User: The target is N-acetyl-beta-hexosaminidase from Streptomyces spectabilis, possibly just one domain, and the binder is a nanobody, numbered sequentially.
Target: MDVHALRSALRASGVPDGYHWIEGVHEPVPTPPDFVYLRGDGQGAWEVGTYERGAWQPLARGLDEAEACRRMLRLLT
Starting binder: QVQLQESGGGLVQAGGSLRLSCAASGSIDLIYVMGWYRQAPGKEREFVAGISLSGSTNYADSVKGRFTISRDNAKNTVYLQMNSLKPEDTAVYYCAVSERFIPRSLMNREGNYEYWGQGTQVTVSS

Modelled complex:
């Protein structure tokens, strides 16, 4: 699963656009108050976490794309 | 499967304090949200407080300023510090958890919680 397939799967599952954020694919504006995010970790891998209280809260780093997508999907569905 | 064990309930005089604990055990991947609900005799179960893994909280209006929710993530344990207790706080208190993301504004929806404890009695005498 890649990030584009993830975006499609989340929408098909009825996950509101304000509850997920995917770097380069779906970055809602204005920034929603609370969401699960998937972004690059600065080292060529992926990070999954939550955005809460105005801050990015990492849950897992160093993931390949497929694992990051699975983790995000699990948290939201 | 996740099992929840509440403790710390009891009898206390109005104005007093109690601290509830709830430990999660079993087959646990990640507990995202932990919360407390309560049910008084003849009433519907109602939300008390919820806390996310990162510490984001939601409180019912009836307990704001008197109750504090906290969690120890290493122990998968949630606490409820109850101060300035009133007779209307008398209820069975239930621990509830979810392994899924719940936005702070929706922590007060009991349908979002996957696992529930058996409850602990809190009785506040006047």
């Amino acid at each position: 699963m890649d990030v584009h397939a993830l975006r499609s799967a989340l929408r098909a599952s009825g996950v509101p656009d304000g509850y997920h954020w995917i770097e380069g694919v779906h970055e809602p504006v204005p920034t929603p108050p609370d969401f699960v995010y998937l972004r690059g970790d600065g080292q060529g891998a992926w990070e999954v976490g939550t955005y809460e209280r105005g801050a990015w809260q990492p849950l897992a780093r160093g993931l390949d794309e497929a694992e990051a997508c699975r983790r995000m999907l699990r948290l939201l569905t | 499967q996740v099992q929840l064990q509440e403790s710390g309930g009891g009898l206390v005089q109005a104005g007093g304090s109690l601290r509830l604990s709830c430990a999660a055990s079993g087959s646990i991947d990640l507990i995202y949200v932990m919360g407390w609900y309560r049910q008084a005799p003849g009433k519907e179960r109602e939300f008390v407080a919820g806390i996310s893994l990162s510490g984001s909280t939601n409180y019912a209006d009836s307990v704001k300023g008197r109750f504090t929710i906290s969690r120890d993530n290493a122990k998968n344990t949630v606490y409820l510090q109850m101060n300035s207790l009133k007779p209307e706080d008398t209820a069975v208190y239930y621990c509830a958890v979810s392994e899924r993301f719940i936005p702070r504004s929706l922590m007060n929806r009991e349908g979002n919680y996957e696992y529930w404890g058996q409850g602990t009695q809190v009785t506040v005498s006047s």
What is the site like?

Model: It spans the target's helical residues Y19 and R74 to L76, strand residues F35, V36, T50, E52 and Q57 to L59, and loop residues D34, R53 and T77. All structures and binding outcomes here are computed predictions, not measurements.

User: If the binder carries Y32N in CDR1, does binding get stronger?

Model: No, it is predicted to weaken. Tyrosine rests against the target's T50 and hydrogen-bonds to its E52. Asparagine, probably too short, only grazes T50, L59 and L75.

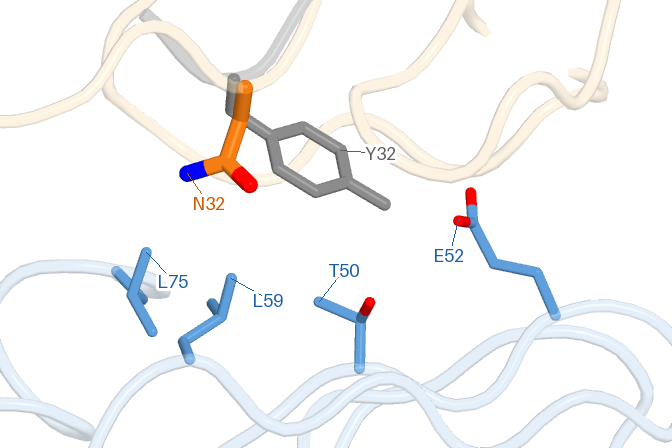
Y32N near the target's T50, E52, L59 and L75, with the old side chain gray, the new one orange and target residues blue. Throughout, dashed lines are the polar contacts of just the one model drawn; the text counts only contacts that most of the models share.

User: Do D29E in CDR1 and F101R in CDR3 improve complementarity?

Model: No, predicted binding worsens sharply. Originally, D29 forms a salt bridge with the target's R74, while F101 nestles among its Y19, D34, F35, V36, T50 and L76. The variant cannot be placed reliably. Charge may suit that largely hydrophobic pocket poorly, but neither mutation is isolated.

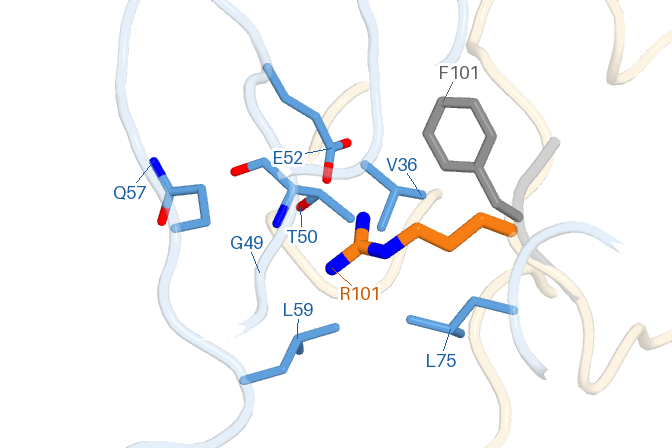
F101R overlaid on the earlier pose, near the target's V36, T50 and L75.

User: What would you expect from D29N with P103L in CDR3?

Model: Probably much weaker binding. Asparagine lacks the charge that pairs with the target's R74, and leucine replaces a proline lying against its Y19. No dependable binding mode emerges, and either mutation could be responsible.

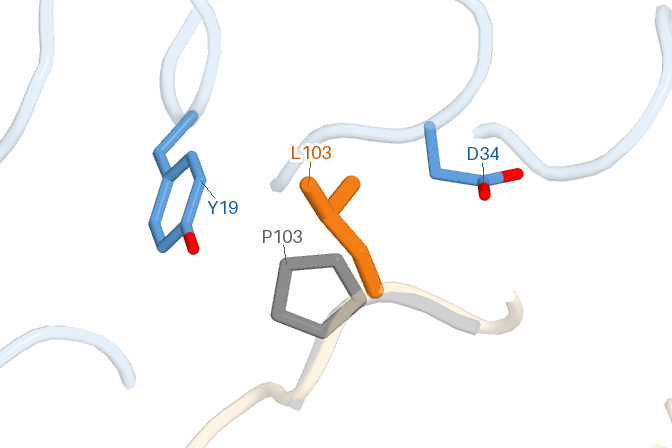
P103L beside the target's Y19 and D34.

User: Do F101D and L106Y in CDR3 compromise recognition?

Model: Yes, severely in the prediction, which finds no convincing placement. Both original residues contact the target's Y19. Aspartate in the phenylalanine's pocket is plausibly costly, though tyrosine may contribute.

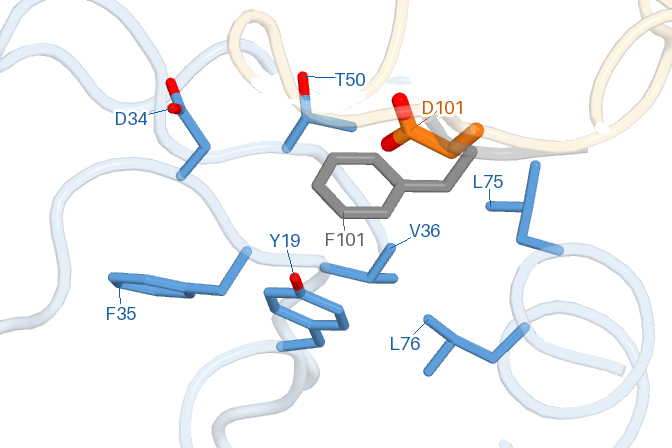
F101D overlaid on the earlier pose, among the target's Y19, F35, V36 and L76.

User: Does S52D in CDR2 strengthen the binder's hold?

Model: No, predicted binding gets far weaker. The serine hydrogen-bonds to the target's E52, whereas aspartate puts a negative charge beside it and probably repels it. The binder's Y32 and S54 also lose their bonds to that glutamate.

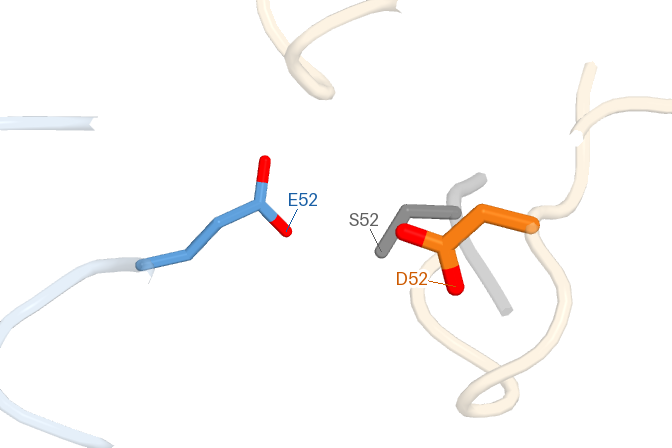
S52D beside the target's E52.

User: How does S56T in CDR2 alter recognition?

Model: Predicted recognition improves, making this the running best. Serine simply leans on the target's R53; threonine keeps that contact and hydrogen-bonds to both E52 and R53. Its methyl group may help orient the hydroxyl.

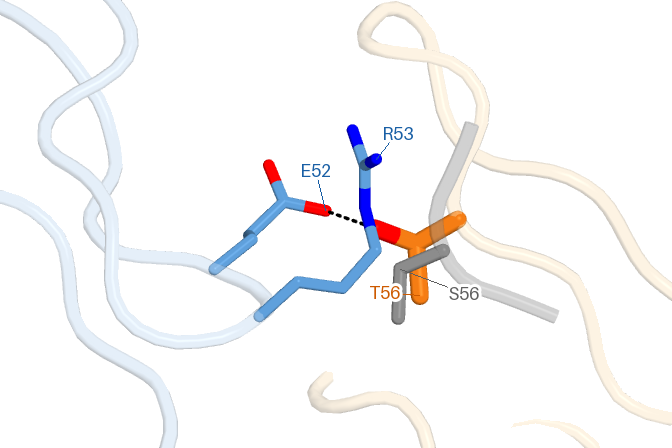
S56T with the target's E52 and R53.

User: If the running best carries S52L and S54I in CDR2, does binding get stronger?

Model: No, it is predicted to weaken greatly. Both serines lose their hydrogen bonds to the target's E52, and position 54 also loses those to R53. Isoleucine still meets Q57, but leucine hardly reaches E52. Stripping polar partners from these charges probably hurts.

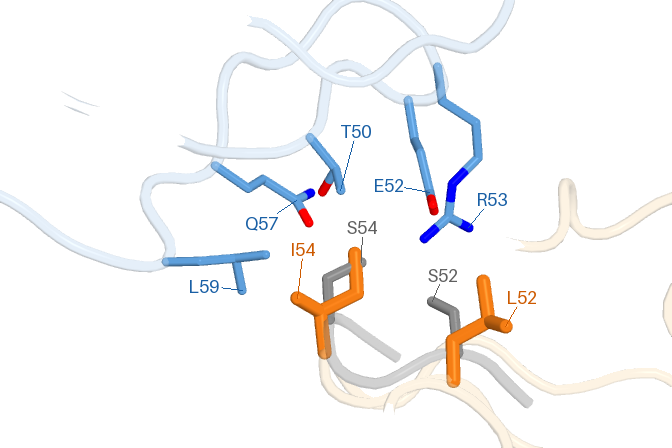
S54I and S52L near the target's E52, R53 and Q57.

User: Do S54G and T56S improve complementarity?

Model: No, modelled binding is far worse. Both positions lose their hydrogen bonds to the target's E52 and R53, leaving faint contacts. Reverting T56 presumably surrenders its gain, and glycine offers no side chain.

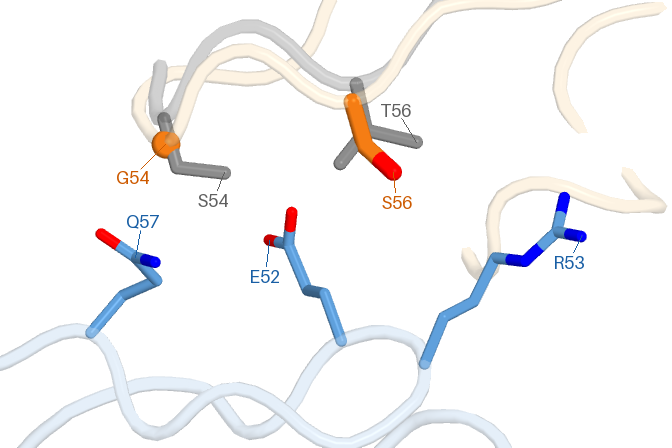
S54G and T56S near the target's E52, R53 and Q57.

User: What would you expect from P103L alone?

Model: Probably a large loss of binding. In the running best, proline touches the target's Y19 and D34; with leucine, no reliable complex is predicted. Proline's rigidity may hold CDR3 in shape.

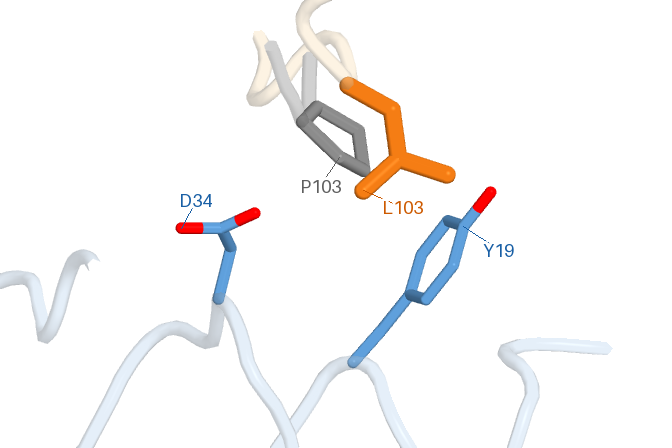
P103L with the target's Y19 and D34.

User: Does S54F compromise recognition?

Model: No, predicted recognition improves, and this becomes the running best, retaining T56. Serine's side-chain hydrogen bonds go, but the backbone bond to the target's R53 stays, and the ring lies against E52, Q57 and L59. That broader coverage apparently outweighs the loss.

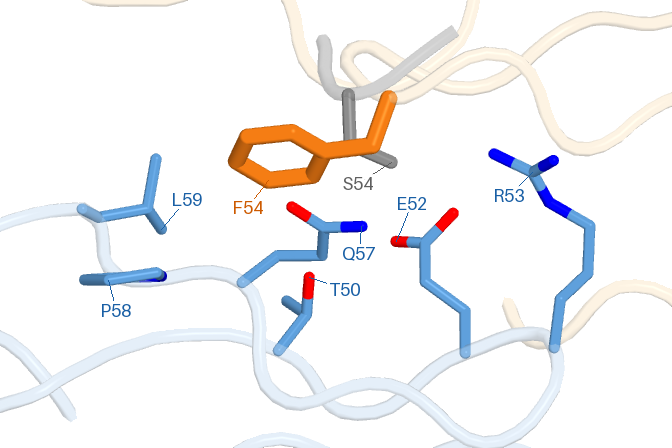
S54F among the target's E52, R53, Q57 and L59.

User: Do D29G and F101S strengthen the hold?

Model: No, predicted binding gets much weaker, with no trustworthy placement. The salt bridge to the target's R74 and the pocket-filling ring are removed together, so their shares cannot be separated.

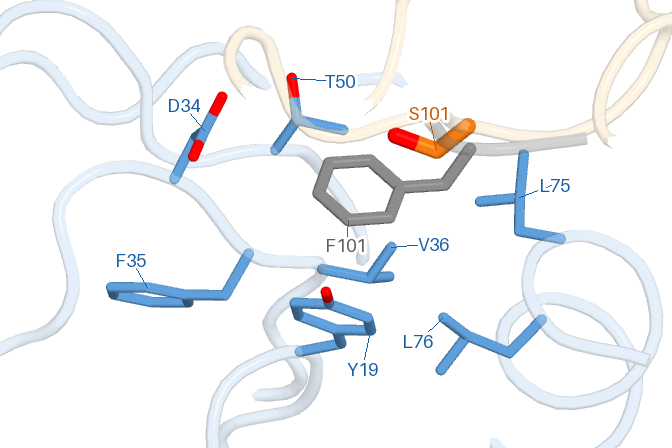
F101S overlaid on the earlier pose, among the target's Y19, F35, V36 and L76.

User: How does F54E alter recognition?

Model: Predicted recognition worsens sharply. Glutamate still touches the target's E52 and Q57 but loses L59 and the backbone bond to R53. Another acid near E52 is probably unfavorable.

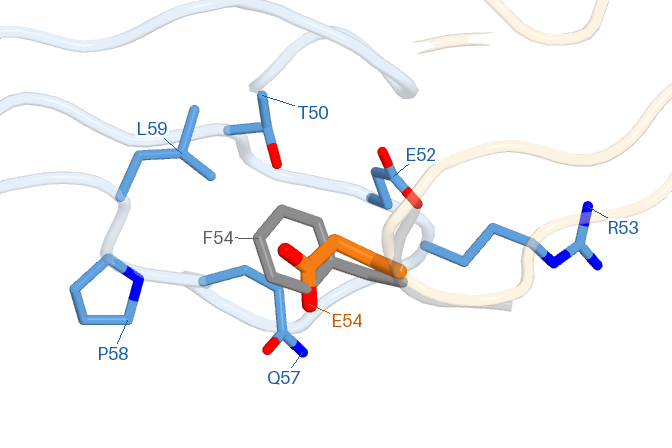
F54E near the target's E52, Q57 and L59.

User: With F54Y, does binding get stronger?

Model: No, it is predicted to weaken. Tyrosine keeps phenylalanine's contacts and adds a hydrogen bond to the backbone of the target's P58, so the contacts don't explain the decline.

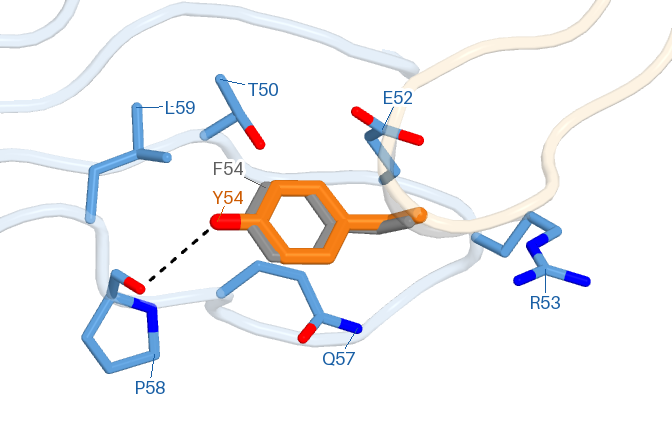
F54Y near the target's Q57, P58 and L59.

User: Does F54G improve complementarity?

Model: No, modelled binding worsens greatly. Glycine only skims the target's E52 and Q57, and the backbone bond to R53 disappears. The binder's L53 now meets the target's L59, apparently without making up for the ring.

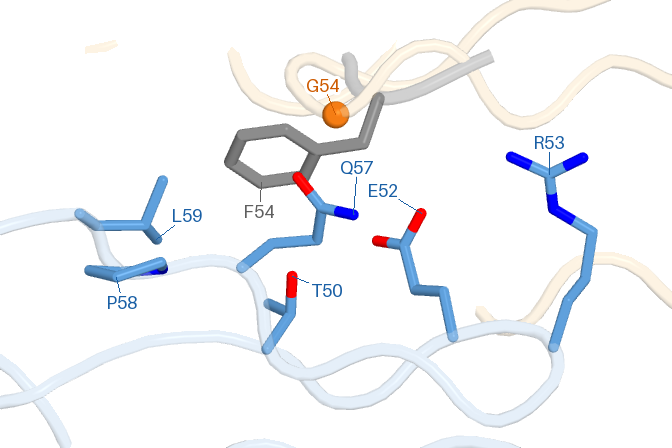
F54G near the target's E52, Q57 and L59.

User: What would you expect from S52Y with F101M?

Model: Probably weaker binding. Tyrosine trades serine's hydrogen bond for contact with the target's D34 and E52. Methionine keeps D34, F35, V36 and a backbone bond to L75, but loses Y19, T50 and L76. The binder's F54 and T56 also lose their bonds to the target's R53. Either mutation could be at fault.

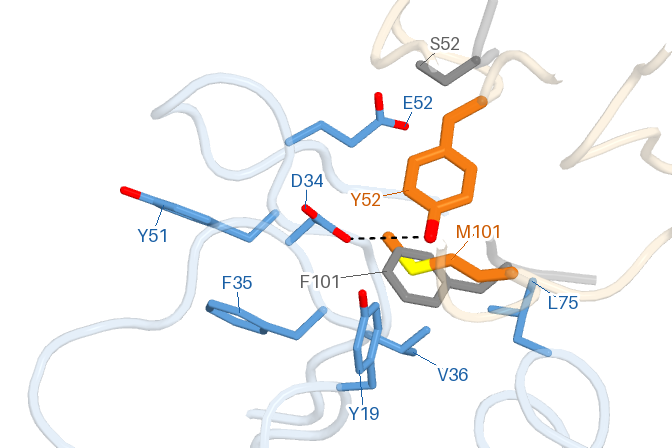
F101M and S52Y near the target's D34, F35, V36 and E52.

User: Does F54N compromise recognition?

Model: Yes, predicted recognition suffers. Asparagine hydrogen-bonds to the target's T50 and E52 and retains Q57 and the backbone bond to R53, but misses L59. Polar bonds seem to be worth less here than phenylalanine's coverage.

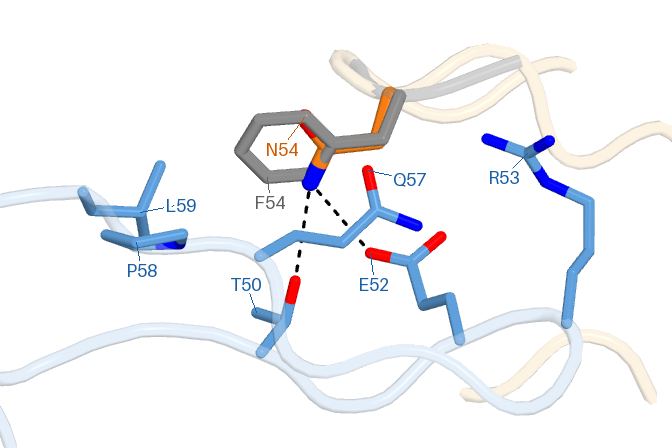
F54N near the target's T50, E52, Q57 and L59.

User: Does R100N in CDR3 strengthen the hold?

Model: No, predicted binding gets weaker. Arginine lies along the target's L75 and T77, while asparagine hydrogen-bonds to the backbone of R74, L75 and T77. Arginine's length or charge may matter more than those bonds.

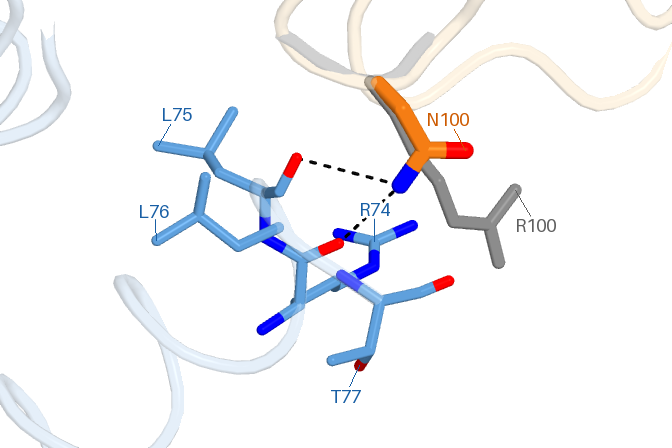
R100N beside the target's R74, L75, L76 and T77.

User: How do L106S and M107F in CDR3 alter recognition?

Model: Predicted recognition improves, giving a new running best. Serine only brushes the target's Y19, which leucine lay against, and neither residue at 107 makes lasting target contact. The contacts don't explain the gain, and neither mutation can be credited alone.

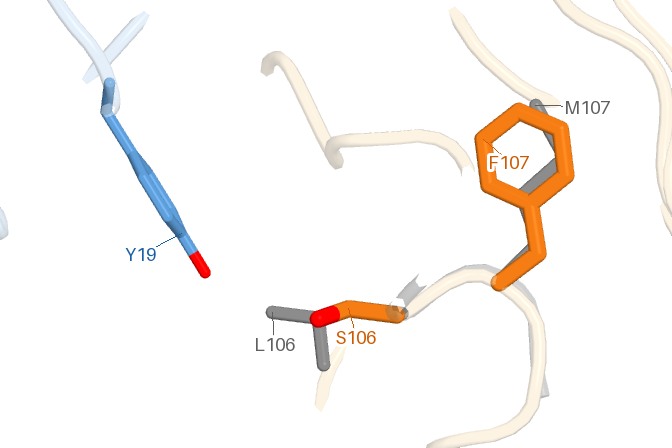
L106S and M107F with the target's Y19.

User: If the running best carries F101I, does binding get stronger?

Model: No, it is predicted to weaken drastically, with no credible placement. Isoleucine is hydrophobic too, so the pocket lined by the target's Y19, F35, V36 and L76 seems to need phenylalanine's size or flat shape as well.

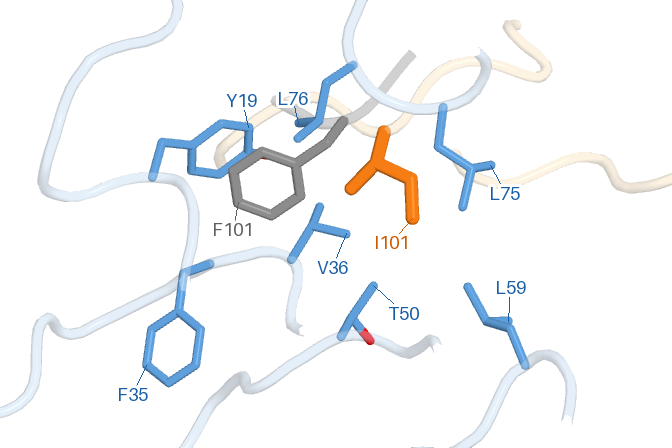
F101I among the target's Y19, F35, V36 and L76.

User: Which design is best overall?

Model: The one carrying S54F, S56T, L106S and M107F. It is predicted to bind far better than the starting design, and its modelled interface is confident.
Final binder: QVQLQESGGGLVQAGGSLRLSCAASGSIDLIYVMGWYRQAPGKEREFVAGISLFGTTNYADSVKGRFTISRDNAKNTVYLQMNSLKPEDTAVYYCAVSERFIPRSSFNREGNYEYWGQGTQVTVSS

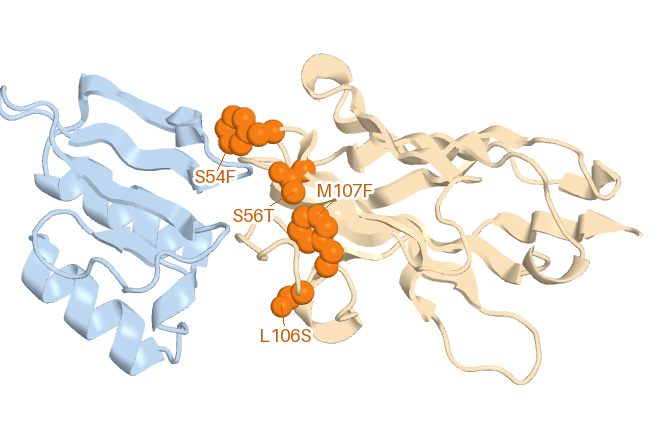
The final complex, with the target pale blue, the binder pale orange and side chains that differ from the start as orange spheres.

User: What does this target want from a binder?

Model: In CDR3, the predictions favor phenylalanine at 101 for the hydrophobic pocket, proline at 103 against the target's Y19, and arginine at 100 along its L75 and T77. Serine at 106 and phenylalanine at 107 are favored as a pair.

Around the target's E52 and R53, they favor neutral hydroxyl groups from the binder's Y32, S52 and T56. At binder position 54, they prefer phenylalanine, which reaches the target's L59. The binder's D29 pairs with the target's R74, though its value is never tested alone.

They disfavor acids at binder positions 52 and 54, glycine at 54, and leucine at 103, and every variant lacking F101 fares worse. Extra hydrogen bonds are no guarantee of better predicted binding, as F54Y, F54N and R100N show.